The starting design was a 65-residue minibinder that laid two helices against a largely helical face of a bacterial carrier domain-containing protein. All structures and outcomes described here were computed from predicted complexes and their interfaces, and none was measured.

Target sequence: MDQRTPTSIGKWILFHRQRMKGAGMDEMKEIVLEYIVDEYLDEDEGDEVSYDSPLISSGIVDSFSMVSLKRFLESKYRITLPDEEATPEAFDTVNSICRLVQKHLG

Starting binder sequence: NPPKKITRKMRKEARKKVKEKLMKKYPDEGEMLSKYREVAQDLIDMYKTGDVKSYLRVQKFLKEN

Here is the predicted structure of the unmutated complex.
């Protein structure tokens, strides 16, 4: 007897979304967000941060955090982010950070 | 006996101590961040692995600076 159809459709869709997150961009956004939340935020603050939440302009990310984030991205993705591109504007959201990283993936 | 992995609390406390020490010791932001860059990879390694070895390197940095 298959009990998955009526009660598990929502779970199945959510489960498949997590498993179907694309290589590259969607996975990158989750990795970057998790790092930012763990590095900068208390446990209850992280639930309020999304991929388009302001990080620099909100004051969440400081100068130390930008240095760490730049180094984390360069080490994780084996890229070099030029200082002139690693600006507060480029680092202001997870989305813009990930676009910058993707631009430099070789 | 291999060392146990560090906790999230230990990692956050170590990172906070580094920031506080450097802010106090280096009033010039350029010098402060230059010094922070010396330990930045060890802080990232703590995050990525939870390995006590990277934690101990951060503790050594705190003692020496």
């Amino acid at each position: 007897m298959d009990q998955r159809t009526p009660t598990s459709i929502g779970k199945w869709i959510l489960f498949h979304r997590q498993r179907m997150k694309g290589a590259g961009m969607d996975e990158m956004k989750e990795i970057v967000l998790e790092y930012i939340v763990d590095e900068y935020l208390d446990e209850d603050e992280g639930d309020e941060v999304s991929y388009d939440s302001p990080l620099i302009s909100s004051g969440i990310v400081d100068s130390f955090s930008m240095v760490s984030l730049k180094r984390f991205l360069e080490s994780k993705y084996r890229i070099t982010l030029p200082d002139e591109e690693a600006t507060p504007e480029a680092f202001d959201t997870v989305n813009s950070i990930c676009r910058l990283v993707q631009k430099h993936l070789g | 006996n291999p060392p146990k992995k560090i906790t999230r609390k230990m990692r956050k406390e170590a990172r906070k101590k580094v920031k506080e020490k450097l802010m106090k010791k280096y009033p010039d932001e350029g010098e402060m961040l230059s010094k922070y860059r010396e330990v930045a990879q060890d802080l990232i390694d703590m995050y990525k692995t939870g390995d006590v070895k990277s934690y101990l390197r951060v503790q050594k940095f705190l003692k020496e600076n």

On the binder's first helix, R8, R11 and R15 formed salt bridges with an acidic patch, target D38 and E39. Binder K19 and M23, together with M32, L33 and Y36 from the second helix, surrounded target F64. Further along, binder R37 rested on target V67, while binder Q41, I44, Y47 and K48 covered the area around target R71 and F72. Each variant was built on the best design so far, called the template, and compared with it.

E29M+R37M+I44K gave a far poorer predicted binder. No reliable complex emerged, so only the old contacts offered clues. Binder E29 had hydrogen-bonded to target S63, which methionine could hardly reproduce, and I44 had lain against target R71 and F72. A lysine there would bring positive charge beside an arginine, a plausible cost that could not be separated from the other replacements.

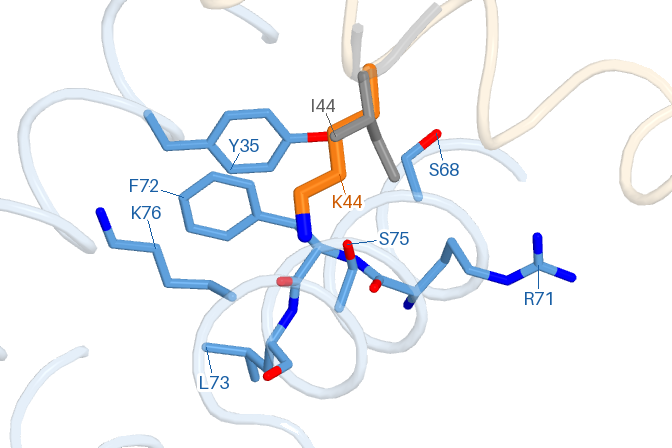
I44K overlaid on the earlier design's pose near target R71 and F72, with the old side chain gray, the new one orange and target residues blue. Only one of the repeated predictions is pictured each time, with dashes for its possible hydrogen bonds; only those that persist from model to model count as bonds in the text.

Y36M was predicted to be harmful. The methionine still reached target F64 and V67 and touched S68, but the tyrosine's ring and its hydrogen bond to S68 were gone. Binder L33 also lost contact with target F64. New contacts with target R71 and Y35 apparently did not compensate, perhaps because a flexible chain fills this site less well than a flat ring.

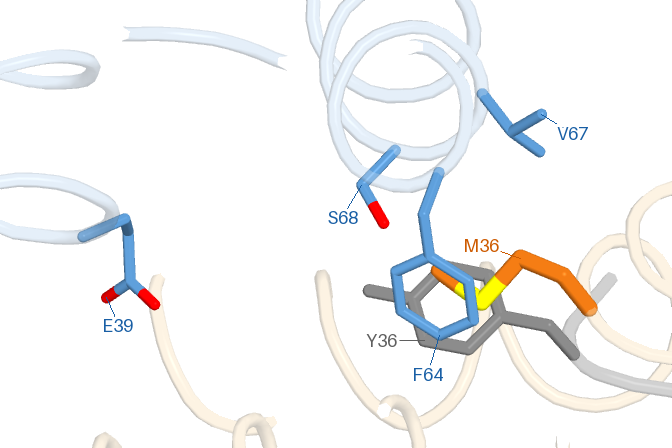
Y36M beside target F64, V67 and S68.

With L33V, the design became a much poorer predicted binder and could not be placed on the target with confidence. The leucine had packed against target S63 and F64. Valine is also hydrophobic, but it is shorter and branches next to the backbone, which helices tolerate less well. Either reach or helix stability may have suffered.

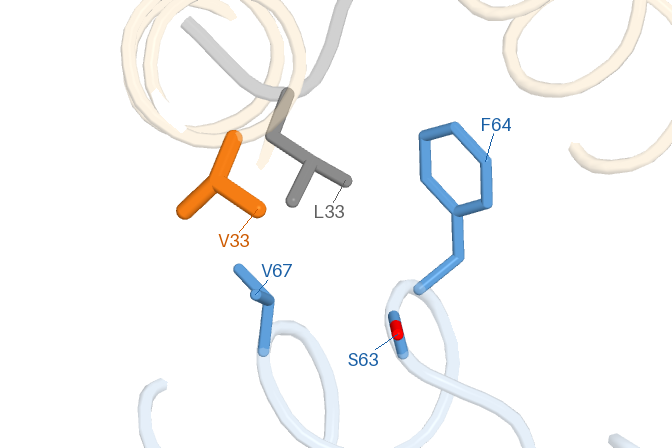
L33V with target S63, F64 and V67.

M23V+R37I+I44W was predicted to be very harmful, and the binding arrangement was left uncertain. The original residues had touched target F64, V67 and the R71/F72 pair, respectively. Two beta-branched side chains and a bulky tryptophan could have disturbed packing all along this face, though none could be blamed individually.

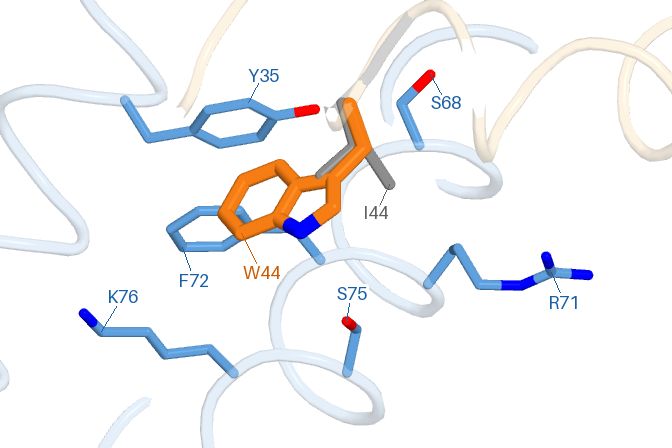
I44W superimposed on the earlier design's pose, near target Y35, R71 and F72.

R11K+Y36L produced a far poorer predicted binder, with no dependable model of the complex. Lysine kept the charge with which binder R11 had paired with target D38, but offered less reach and fewer hydrogen-bonding options. Leucine removed both the ring that had met target F64 and V67 and the hydroxyl bonded to S68. The Y36M result made the leucine a reasonable suspect, without clearing the lysine.

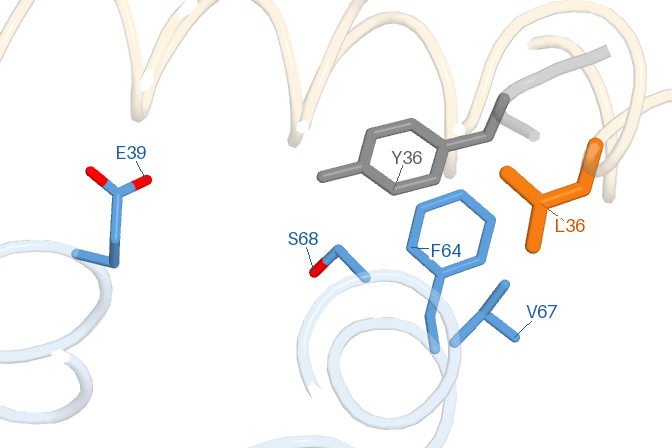
Y36L next to target F64, V67 and S68.

M23K+Y36F+K48L made a better predicted binder. All three positions kept their packing partners: binder K23 met target F64, F36 met target F64 and V67, and L48 met target F72. Binder I44 also gained contact with target Y35. The tyrosine's hydrogen bond to target S68 was evidently dispensable in this combination, suggesting that the ring mattered more. No replacement could be credited alone, and all three entered the template.

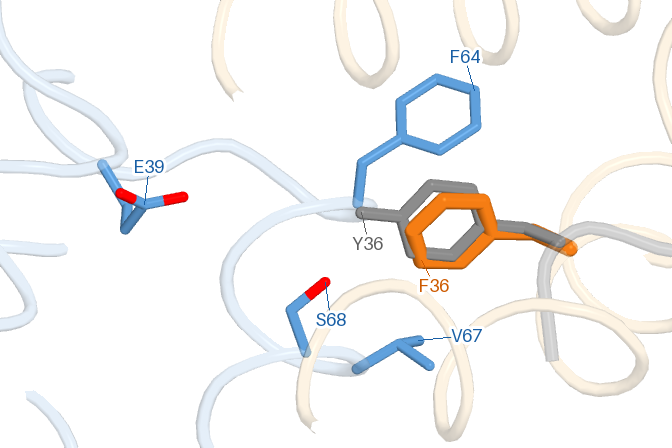
Y36F alongside target E39, F64, V67 and S68.

The prediction for R8K+M32R+F36Y was strongly harmful. Binder R8 had held target D38 through both side chain and backbone, whereas K8 found no stable partner. Binder R32 only grazed target F64, and the restored Y36 hydrogen-bonded to target S68 but no longer packed against F64 or V67. Binder K12, R37 and Q41 lost contacts too, pointing to a general loosening of the interface.

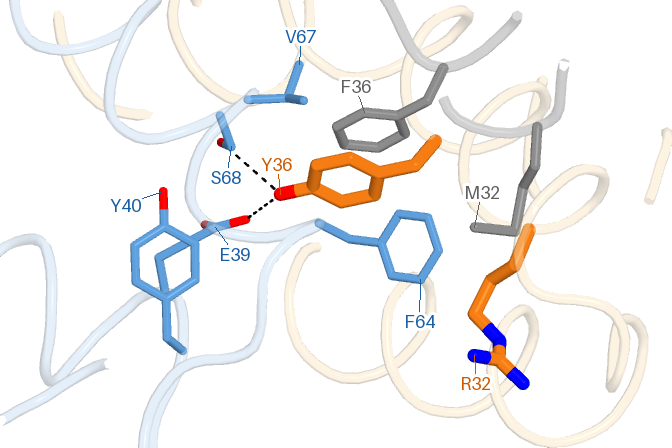
F36Y and M32R near target Y40, F64, V67 and S68.

R8M+Q41E+I44W was a much poorer predicted binder, whose position on the target remained unresolved. Methionine could not preserve the salt bridge from binder R8 to target D38. Glutamate might seem a good partner for target R71, which Q41 had touched while bonding to target S75, but it did not rescue this combination. Tryptophan may again have been too large for the space occupied by binder I44.

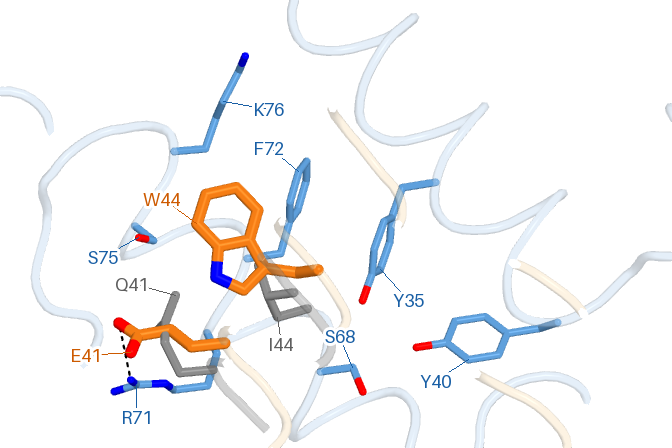
I44W and Q41E among target Y35, R71, F72 and S75.

R8N+Q41R came out as a poorer predicted binder. The short, neutral asparagine gave up the hold on target D38, and binder K12 lost its hydrogen bond to the backbone of target L41. Meanwhile, binder R41 put a positive charge close to target R71 and lacked the glutamine's bond to target S75. Lost attraction and added repulsion could both have contributed.

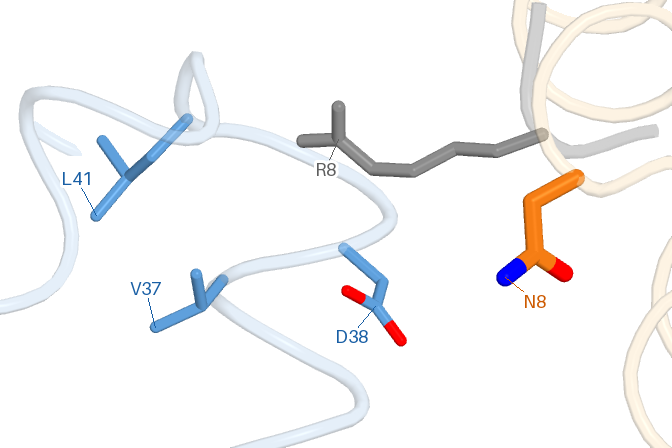
R8N with target V37, D38 and L41.

R15F+A40N was predicted to be helpful, and both replacements joined the template. Binder F15 gave up the arginine's salt bridge to target E39, but kept contact with target Y40 and added F64, linking two aromatic side chains. Binder A40 had scarcely reached the target, whereas N40 hydrogen-bonded to target S68 and the V67 backbone and lay against R71. Both changes looked chemically well matched, although their shares of the gain were unknown.

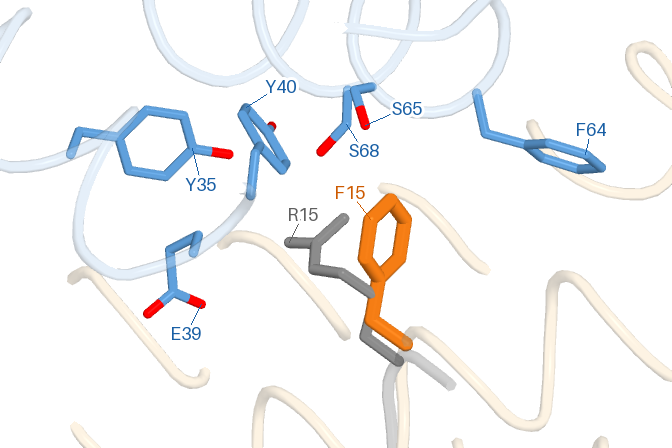
R15F near target E39, Y40 and F64.

Introducing R37M+Q41L+I44M left a far poorer predicted binder with no trustworthy docking arrangement. Binder R37 had only brushed target V67 in this template, but Q41 had hydrogen-bonded to target R71 and S75, which a leucine side chain cannot do. Methionine also changed the shape that binder I44 had presented to target R71 and F72. Extra hydrophobicity was perhaps a poor exchange for those specific contacts.

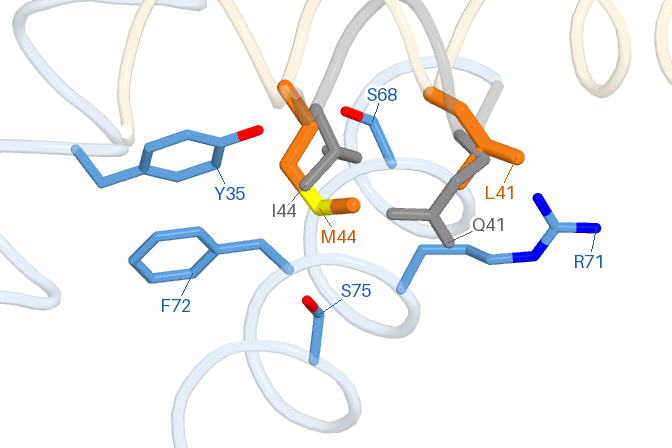
I44M and Q41L beside target R71, F72 and S75.

L33D was predicted to be severely harmful and yielded no reliable complex. In the template, the leucine had lain against target S63, F64 and V67. Aspartate is short and charged, so it probably removed hydrophobic packing while introducing a group that is costly to shield from water.

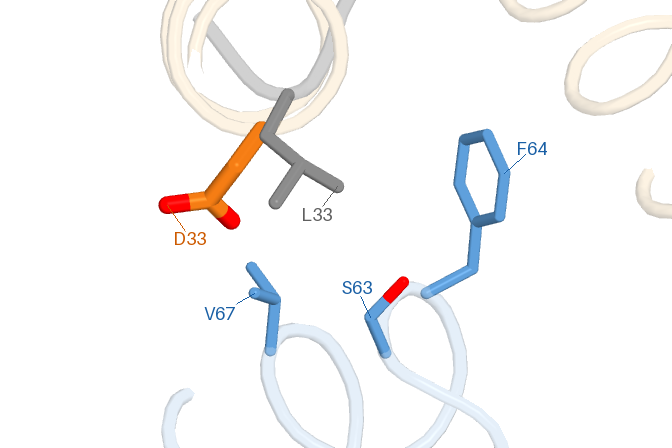
L33D laid onto the earlier design's pose, with target S63, F64 and V67.

The single replacement N40M gave a much poorer predicted binder. Methionine touched target V67, S68 and R71, but the asparagine's hydrogen bonds to S68 and the V67 backbone disappeared. Binder K12 also lost a bond to the backbone of target E39, although R8 gained a salt bridge to target D38. Since the site remained occupied, the result suggested that it needed a polar partner more than nonpolar bulk.

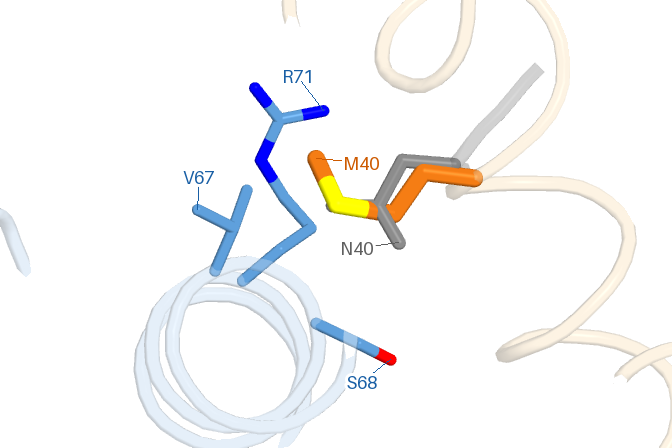
N40M next to target V67, S68 and R71.

L33M was predicted to be essentially neutral, so the template kept its leucine. Methionine maintained packing against target F64 and V67, while both its own contact with target S63 and the hydrogen bond there from binder E29 were absent. A hydrophobic chain of sufficient reach seemed to be enough at this position, even without those S63 contacts.

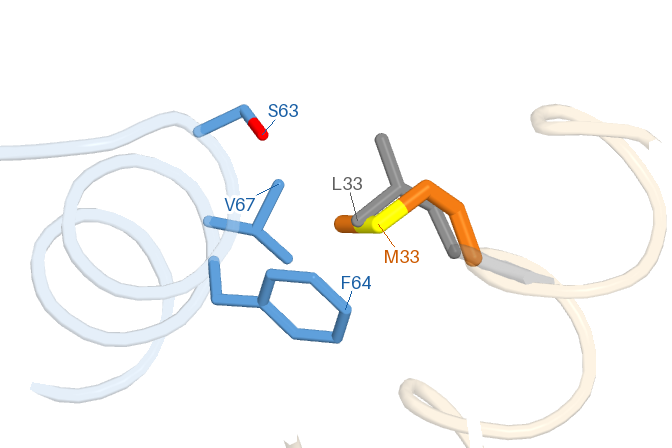
L33M alongside target S63, F64 and V67.

For L33R, the result was a far poorer predicted binder. Of the leucine's target partners, arginine retained only V67. Binder N40 also came away from target S68, and a new salt bridge between binder K23 and target D62 did not make up the difference. Set beside L33M, this implied that length was useful only if the side chain was also nonpolar.

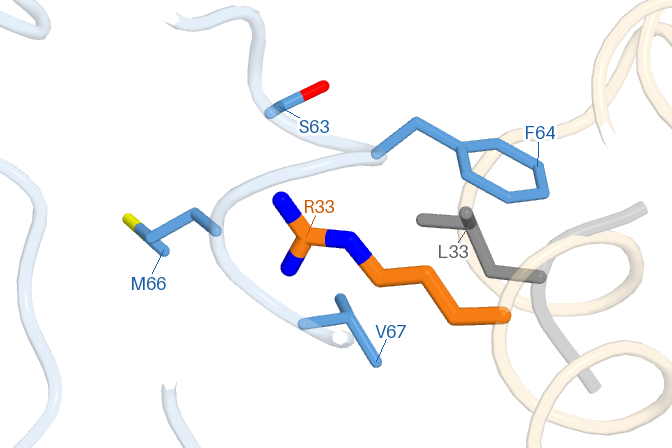
L33R among target S63, F64, M66 and V67.

M32A yielded a better predicted binder and became the template. Alanine still touched target F64 despite its small size. Binder F15 gained contact with target S65 and R37 with target V67, while binder L22 lost target F64 and L33 lost target V67. Trimming the side chain may have let the helices settle more comfortably, but this exchange of contacts did not clearly explain the gain.

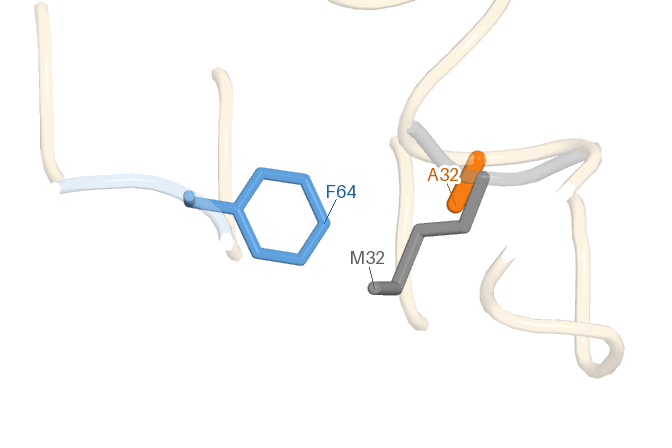
M32A beside target F64.

F36I+L48F was predicted to be very harmful. Binder F36 had spanned target F64, V67 and S68, whereas isoleucine reached only F64. Binder L48 had rested on target F72, but the larger phenylalanine made no consistent contact, so no aromatic pairing resulted. Contacts also shifted along the first helix. Both replacements lost packing, and either could have driven the decline.

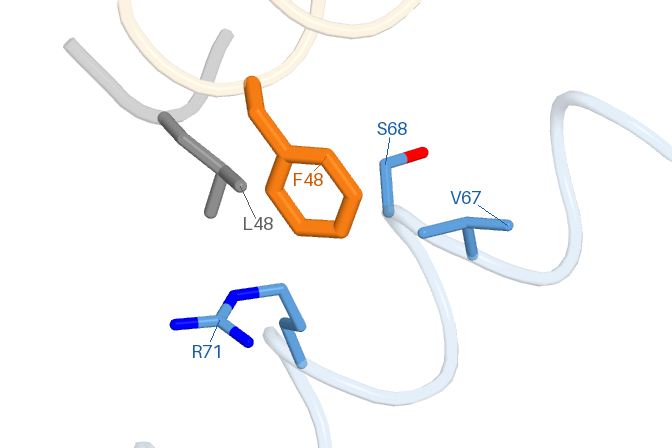
L48F with the old binder overlaid on the new pose, showing target V67, S68 and R71.

The best design overall carried R15F+M23K+M32A+Y36F+A40N+K48L. It was a far better predicted binder than the starting design, and its interface was modelled with confidence.

Final binder sequence: NPPKKITRKMRKEAFKKVKEKLKKKYPDEGEALSKFREVNQDLIDMYLTGDVKSYLRVQKFLKEN

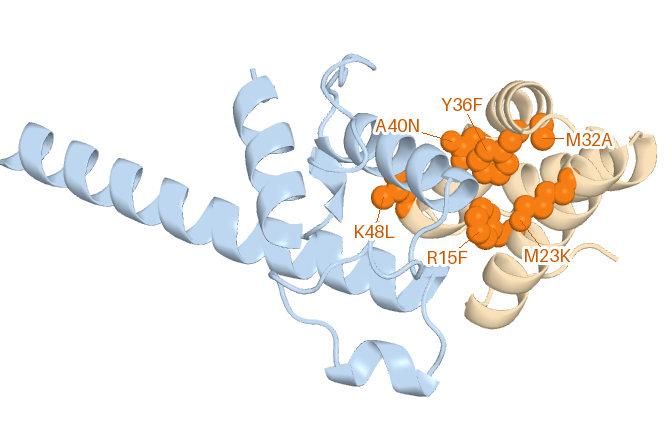
The whole final complex, with the target pale blue, the binder pale orange and the side chains that differ from the start as orange spheres.

Taken together, the predictions favored a close, largely nonpolar enclosure around target F64. On the binder, this meant phenylalanines at 15 and 36, a small alanine at 32, and leucine or methionine at 33. Positions 32 and 33 were supported by single replacements, whereas the phenylalanines arrived with other changes, as did K23 and L48. Beside this cluster, the predictions favored hydrogen-bonding side chains: binder N40 for target S68 and the V67 backbone and, less directly tested, binder Q41 for target R71 and S75.

At the edges, the favored design set basic binder residues R8, R11 and K12 against the side chains and backbone around target D38 and E39, paired binder K19 with target D62, and covered target F72 with binder I44, Y47 and L48. The clearest choices to avoid for predicted binding were valine or a charged residue at binder position 33 and methionine at 36 or 40. Evidence from combined replacements also argued against removing binder R8, using other aliphatic residues at 36, placing positive charge beside target R71, or exchanging binder I44 for a longer or bulkier side chain.